Q: The target is a 4'-phosphopantetheinyl transferase superfamily protein from Kiritimatiellota.

Target sequence: MKKANSITLWSLRIPEHRDQVPACRDILTSSEHERAARFINAADQERYILCRGMLRRTLSEMLSRDPAAIVFNRNALGKPYLPNRELEFNVSHSRDRLLIAIAADRAVGVDIEFRRDGVPMTAIAKRWFAPAEKEFFQGLEDPQTGFFDIWALKEAYVKARGEGIFRELRSFCVPLPYRSGIPAADTDANWGFQSLEIDPHYSAALVWKKRSFDEDPPEVHIQ

Starting minibinder sequence: MEDPEEVARKIFKALAQSDDAYIKERFLEMAEFLLRELEPEISPETLREAKGAIEKVREFRRRQ

Structure prediction before any mutation:
Amino acid sequence: MKKANSITLWSLRIPEHRDQVPACRDILTSSEHERAARFINAADQERYILCRGMLRRTLSEMLSRDPAAIVFNRNALGKPYLPNRELEFNVSHSRDRLLIAIAADRAVGVDIEFRRDGVPMTAIAKRWFAPAEKEFFQGLEDPQTGFFDIWALKEAYVKARGEGIFRELRSFCVPLPYRSGIPAADTDANWGFQSLEIDPHYSAALVWKKRSFDEDPPEVHIQ
Amino acid sequence: MEDPEEVARKIFKALAQSDDAYIKERFLEMAEFLLRELEPEISPETLREAKGAIEKVREFRRRQ
């Protein structure tokens, strides 16, 4: 039954799941073990193990399949996918947060960004934001939050489309104004957008392929 | 427009502050593009530092 209008979003605070590192390690493939072993920093190694293990576990639950047996292919842009496309999914992590978005029968993209200081926002926006996006966040009382919110929306869109070239980012404008936690007003025939409220120090976004032109926004089930 | 020297310093700081290999690939691509575009206006010392920070992250990724 692939007709429910919903998207499942797993939102994890990585440090809270440290006790699951042994279990996550046990379900990784040999190549994933080799990748984990290349991390010099133990905390980075544990984060990799947790992120990949949790992805395998969430897909395992939804597919009723052994988590260690799940096979990932990668598209030309490096995005992992299931060979038979039984589910569509996308992952993003930043510092202590991991998001996994899962949908049946539709493309989905997710992005989460810690709002770090020191990013050259004006230089980036000049080159990769649409003019309206740049004008919008620079007019806010908190331009940094606006910059990262737009950035997360644009990244989630590119990931949902499966296209990773940076010039395309400038040629597309996310829905403006956006409101955190609420699906954007329907201004695109093919794609839905939502800025997500995950954590006050992070910007996050979800983008999905509409299954029909006039589809209502999906329910987002945060777990 | 931000001063090219300051852009390069921001890139260096953003990469030097990172604790891990989780610097997103798109940021690295943008940083490389910005440094190439602004190179004539950046002091050799600041350029070397920013490029060095990028290369450290790139080397880590090659070992993946």

A: Every structure and every change in binding described here is computed, and none is measured.

Q: What does valine in place of the binder's Lys24 do?

A: Lys24, in a loop, forms salt bridges with the target's Asp111 and Glu113 and hydrogen bonds with its Ser92 and Ile112 backbone. The substitution is computed to be strongly unfavorable. No reliable binding pose emerges, probably because a short, nonpolar side chain cannot satisfy this acidic site. The starting design remains the baseline.

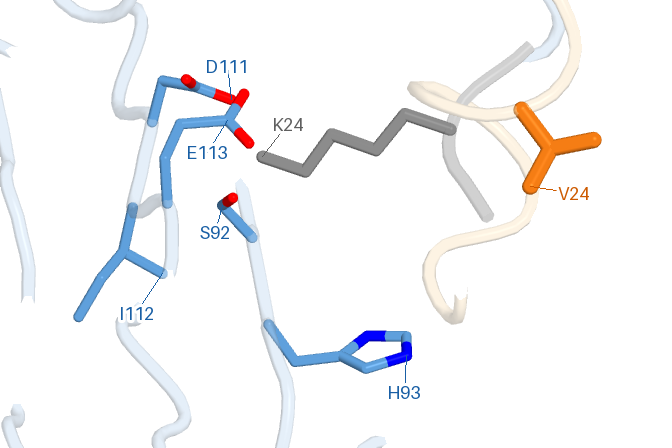
Valine in place of Lys24 near the target's Ser92, Asp111 and Glu113, with the old side chain gray, the new one orange and target residues blue. These views use one predicted model apiece and draw its polar contacts as dashes; some don't hold up in repeat predictions, and the text doesn't count them.

Q: What about asparagine in place of Glu2 together with alanine in place of Arg26?

A: Glu2, near the binder's N-terminus, lies against the target's Pro120 and Thr122 and hydrogen-bonds to its Ala123 backbone. Arg26, in helix 2, rests on the target's Trp151 and Leu169 and pairs with Glu155. The pair is computed to be very unfavorable, leaving the pose uncertain. Losing arginine's reach and charge is a plausible cause, but either substitution could be responsible.

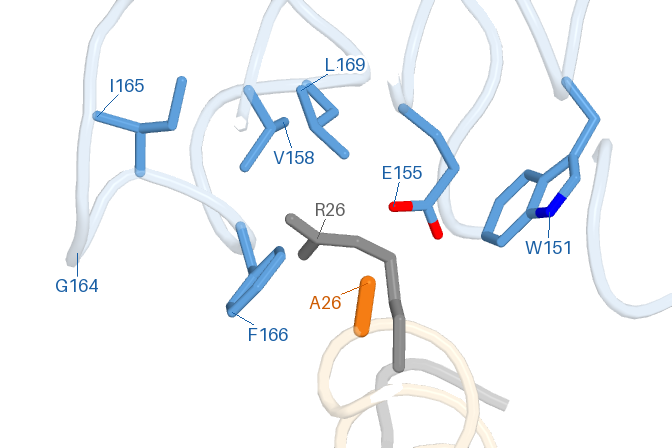
Alanine in place of Arg26, with the target's Trp151, Glu155 and Leu169.

Q: And methionine in place of Leu34?

A: Leu34, in helix 2, sits against the target's Ala123, Arg127 and Trp128. Methionine is computed to be highly unfavorable, with no dependable pose. Both residues are hydrophobic, so the site may need leucine's branched shape.

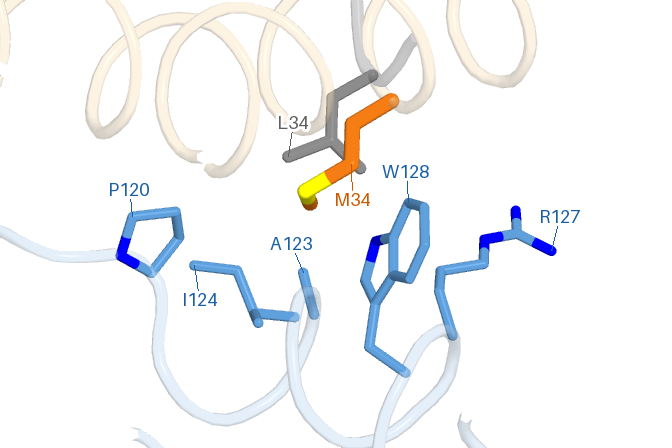
Methionine in place of Leu34, beside the target's Ala123, Arg127 and Trp128.

Q: How does aspartate in place of Leu34 fare?

A: It replaces the same nonpolar contact and is also computed to be strongly unfavorable. The binder cannot be placed with confidence. Although the target's Arg127 is near, crowding a charge against its Ala123 and Trp128 is probably costly.

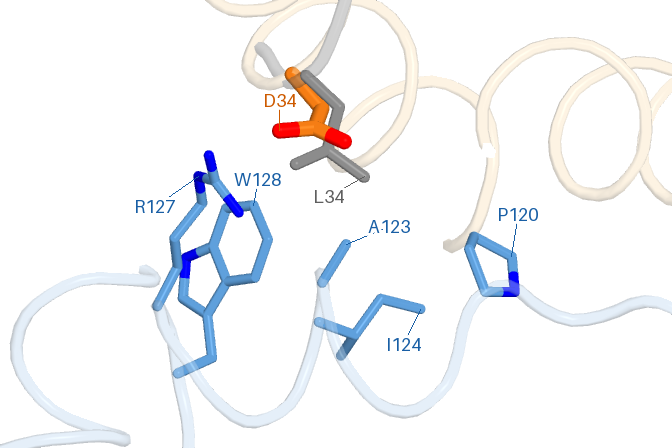
Aspartate in place of Leu34, overlaid on the baseline's pose near the target's Ala123, Arg127 and Trp128.

Q: What happens with tyrosine in place of Lys24?

A: This removes the amine that pairs with the target's Asp111 and Glu113. The change is computed to be heavily unfavorable, and the pose is unresolved. Tyrosine can hydrogen-bond, but its ring is uncharged and probably too bulky here.

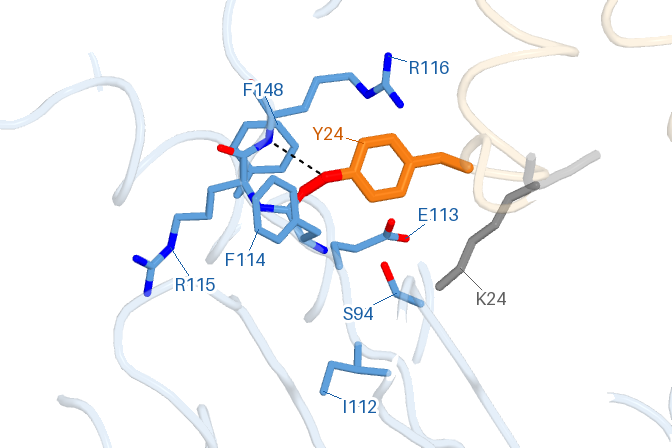
Tyrosine in place of Lys24, near the target's Ile112, Glu113 and Arg116.

Q: And valine in place of Glu2?

A: Glu2 touches the target's Pro120, Thr122 and Ala123. On its own, this substitution is computed to be strongly unfavorable. No trustworthy pose remains. The lost hydrogen bond may contribute, but the contacts do not account for so large an effect.

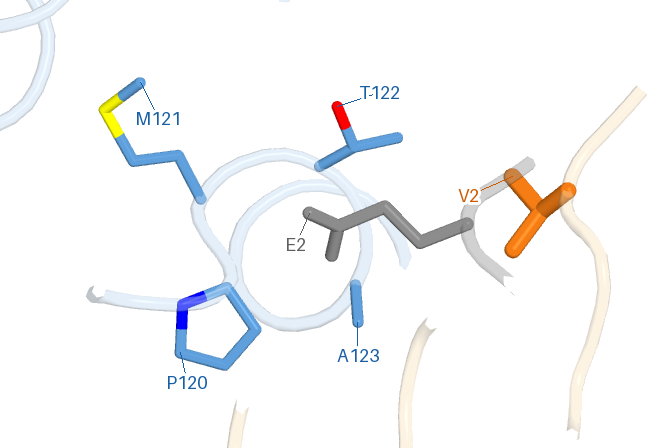
Valine in place of Glu2, beside the target's Pro120, Thr122 and Ala123.

Q: What does glycine in place of Lys24 do?

A: It removes the whole side chain from the site around the target's Asp111 and Glu113. This is computed to be plainly unfavorable, though less so than valine or tyrosine. Gly24 keeps no consistent contact with the target. Perhaps an empty site costs less than an ill-fitting occupant.

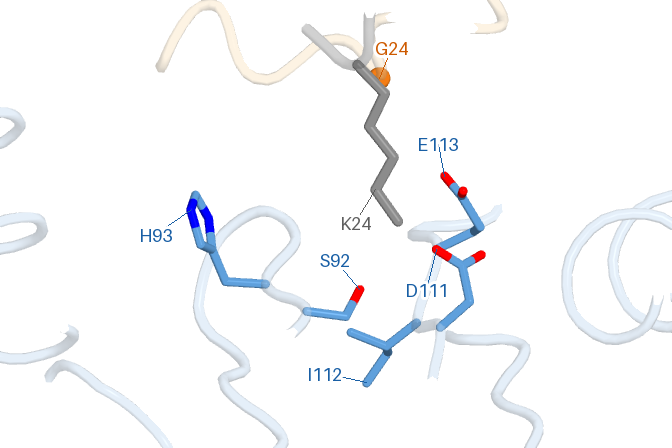
Glycine in place of Lys24, with the target's Ser92, Asp111 and Glu113.

Q: How about phenylalanine in place of Ala14 with proline in place of Glu37?

A: Ala14, in helix 1, grazes the target's Arg116, while Glu37, in helix 2, forms a salt bridge with its Arg127. Together the substitutions are computed to be very unfavorable, and no clear pose is found. The ring may crowd the interface, or proline may distort the helix; their effects cannot be separated.

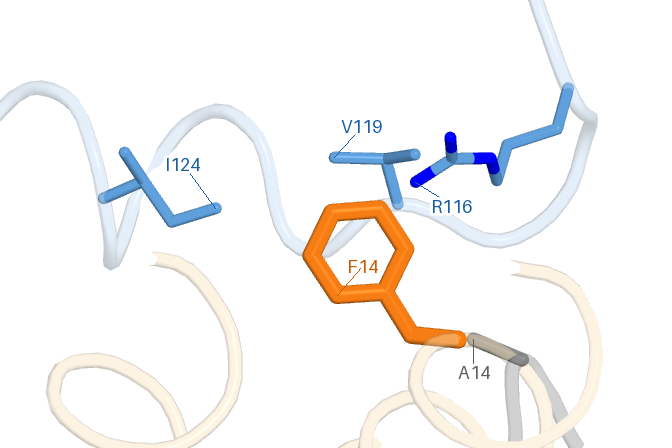
Phenylalanine in place of Ala14, near the target's Arg116, Val119 and Ile124.

Q: And tyrosine in place of Phe27 with glutamate in place of Met30?

A: Both are in helix 2. Phe27 brushes the target's Val119, Pro120 and Ile124, and Met30 nestles against its Trp128 and Trp151. This variant is computed to be strongly unfavorable, with no settled pose. Both substitutions bring polar groups to a hydrophobic surface, which probably hurts, though neither is tested alone.

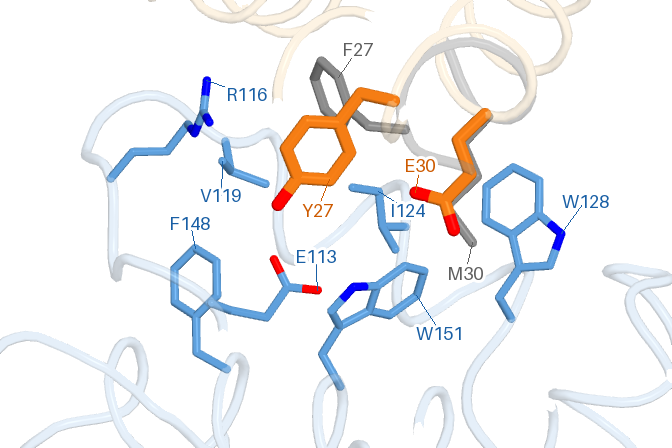
Tyrosine in place of Phe27 and glutamate in place of Met30, overlaid on the baseline's pose near the target's Ile124, Trp128 and Trp151.

Q: What about lysine in place of Arg63?

A: Arg63, late in helix 3, leans on the target's Ile40. The substitution is computed to be roughly neutral, so the baseline stands. Lys63 only skims the target's Arg38 and Phe39, while the binder's Phe27 gains contact with the target's Ile124. The Ile40 contact appears dispensable.

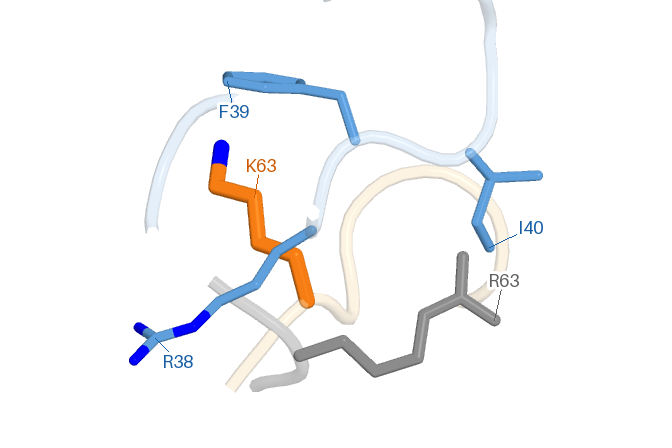
Lysine in place of Arg63, by the target's Arg38, Phe39 and Ile40.

Q: What does glycine in place of Asp20 do?

A: Asp20, in a binder loop, sits close to the target's Asp44, another negative charge. Glycine is computed to be clearly favorable, and this variant becomes the baseline. Gly20 makes no lasting target contact, but the binder's Phe27 now rests on the target's Val119. Relief of charge repulsion is the likely reason, perhaps helped by a more flexible loop.

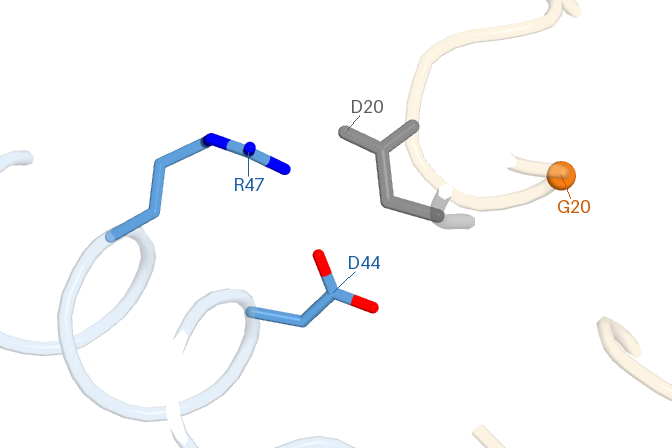
Glycine in place of Asp20, near the target's Asp44 and Arg47.

Q: On that baseline, what about histidine in place of Lys24?

A: Lys24 still engages the target's Asp111, Glu113 and Ile112 backbone. Histidine is computed to be strongly unfavorable. It touches and hydrogen-bonds to the target's Glu155 instead, and the binder's Glu29 and Leu34 lose contact with the target's Phe166 and Arg127, respectively. Shorter and mostly uncharged, histidine seems unable to supply what every replacement here lacks: a positive charge on a long, slender chain.

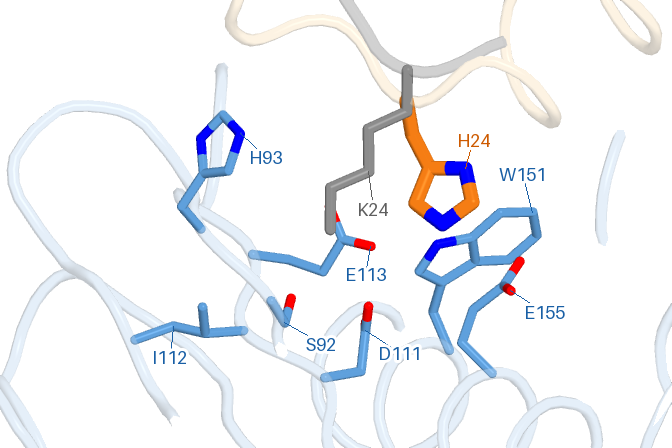
Histidine in place of Lys24, with the target's Asp111, Glu113 and Glu155.

Q: And isoleucine in place of Glu2?

A: Glu2 retains its contacts with the target's Pro120, Thr122 and Ala123 backbone. The change is computed to make little difference and is not kept. Ile2 lies against the target's Ala123 and Lys126. The binder's Lys24 regains its hydrogen bond to the target's Ser92, while its Leu34 and Glu37 lose the target's Arg127. Gains and losses may cancel, but the contacts do not explain why the similar valine fares so much worse.

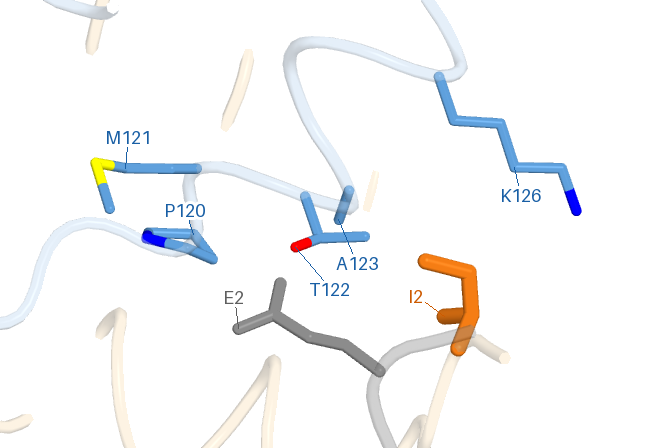
Isoleucine in place of Glu2, beside the target's Thr122, Ala123 and Lys126.

Q: How does tyrosine in place of Phe60 fare?

A: Phe60, in helix 3, has only a glancing contact with the target's Asp44. The substitution is computed to be plainly favorable and joins Gly20 in the baseline. Tyr60 hydrogen-bonds to that aspartate, although the binder's Arg26 loses contact with the target's Phe166. The added hydroxyl probably gives the carboxylate a partner that a bare ring cannot.

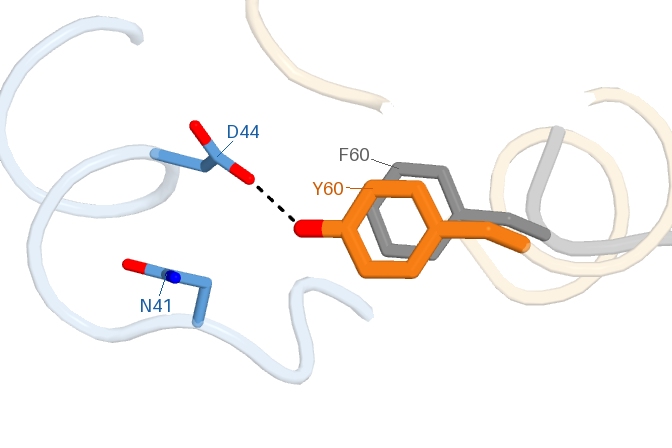
Tyrosine in place of Phe60, near the target's Asn41 and Asp44.

Q: What about arginine in place of both Phe33 and Gln64?

A: Phe33, in helix 2, lies against the target's Arg127 and Trp128. The terminal Gln64 touches the target's Phe39 and has a backbone hydrogen bond with its Arg38. The pair is computed to be about neutral, leaving the baseline unchanged. Arg33 keeps only the Trp128 contact and Arg64 only Phe39. Arginine's long chain may stand in for some of the original packing, though opposing effects could be hidden.

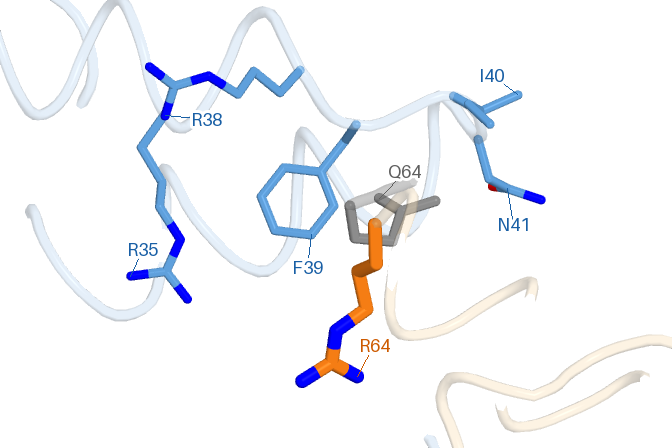
Arginine in place of Gln64, with the target's Arg38, Phe39 and Ile40.

Q: And lysine in place of Glu2?

A: In this baseline, Glu2 contacts the target's Thr122 and Ala123, hydrogen-bonds to the latter's backbone and forms a salt bridge with its Arg127. Reversing the charge is computed to be clearly unfavorable. Lys2 holds on to Thr122 alone. A positive side chain probably sits poorly near the target's Lys126 and Arg127, though charge cannot explain the gap between valine and isoleucine.

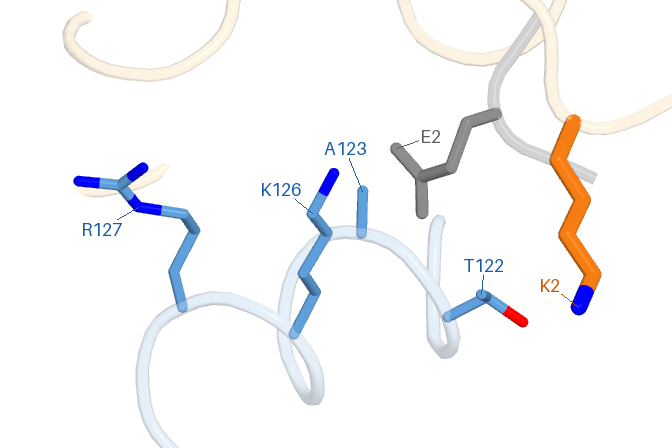
Lysine in place of Glu2, near the target's Thr122, Lys126 and Arg127.

Q: What does alanine in place of Tyr22 do?

A: Tyr22, in a binder loop, now rests against the target's Arg95 and has a backbone hydrogen bond with its Arg116. The substitution is computed to be essentially neutral and is not carried forward. Ala22 just grazes Arg116, which suggests that the ring contributes little.

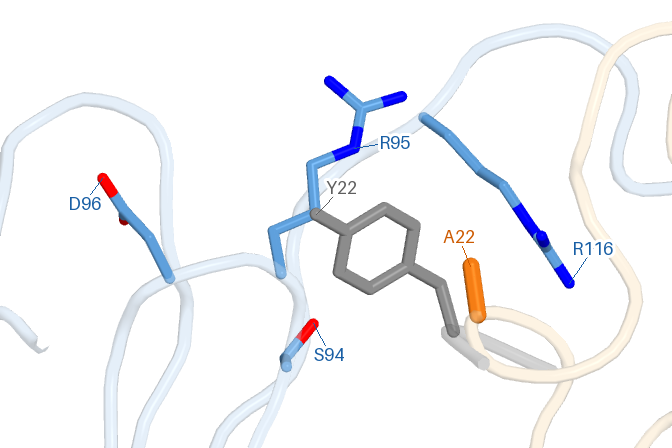
Alanine in place of Tyr22, by the target's Arg95 and Arg116.

Q: How about valine in place of Ala14 with glutamate in place of Phe33?

A: Ala14 lightly touches the target's Arg116, Asp117 and Gly118, and Phe33 lies against its Arg127 and Trp128. The combination is computed to be clearly favorable and becomes the baseline. Val14 fits against the target's Arg116 and Val119, while Glu33 forms a salt bridge with Arg127 and stays against Trp128. The binder's Arg26 and Met30 also gain contact with the target's Phe166 and Ile124, respectively. Better filling and charge pairing may both help, but neither substitution can be credited alone.

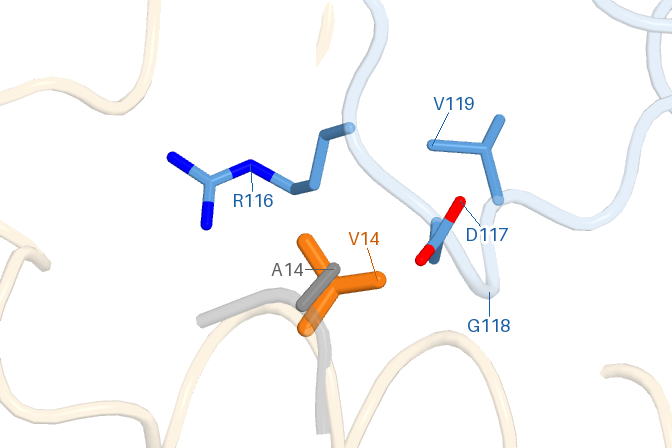
Valine in place of Ala14, beside the target's Arg116, Gly118 and Val119.

Q: Which design is best overall?

A: The one carrying Val14, Gly20, Glu33 and Tyr60. It is predicted to bind far better than the starting design, with a confidently modelled interface.

Its sequence: MEDPEEVARKIFKVLAQSDGAYIKERFLEMAEELLRELEPEISPETLREAKGAIEKVREYRRRQ

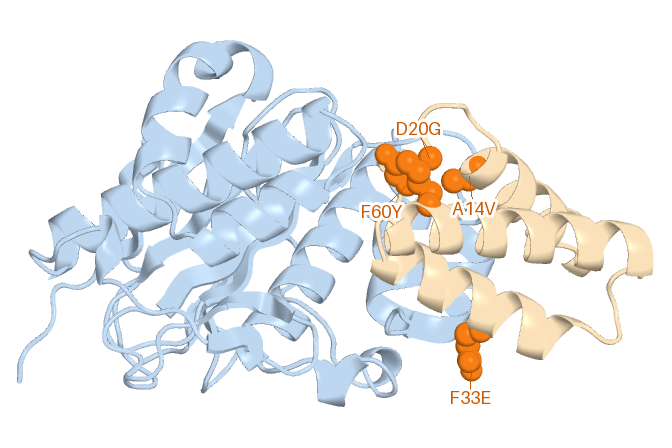
The whole final complex, with the target pale blue, the binder pale orange and side chains that differ from the start as orange spheres.

Q: What does this target want from a binder?

A: The predictions favor lysine at binder position 24, reaching the target's Asp111 and Glu113, and leucine at 34, against its Ala123 and Trp128. Every replacement tried at either position is computed to be unfavorable. The binder's Met30 covers the target's Ile124, Trp128 and Trp151, and its Arg26 pairs with the target's Glu155. Both look worth keeping, although they are only changed alongside other residues.

Around that core, the predictions favor a hydrogen-bond donor, tyrosine, at binder position 60 for the target's Asp44, and glycine over aspartate at 20. Valine at 14 and glutamate at 33 are favored as a pair, with the binder's Glu33 joining Glu37 at the target's Arg127. Position 2 suits glutamate and tolerates isoleucine, while 22 and 63 accept the changes tried.

The predictions argue against a negative charge beside the target's Asp44, lysine or valine at binder position 2, added polarity against the target's tryptophan patch and, less certainly, a bulky ring at 14 or proline in the binder's second helix.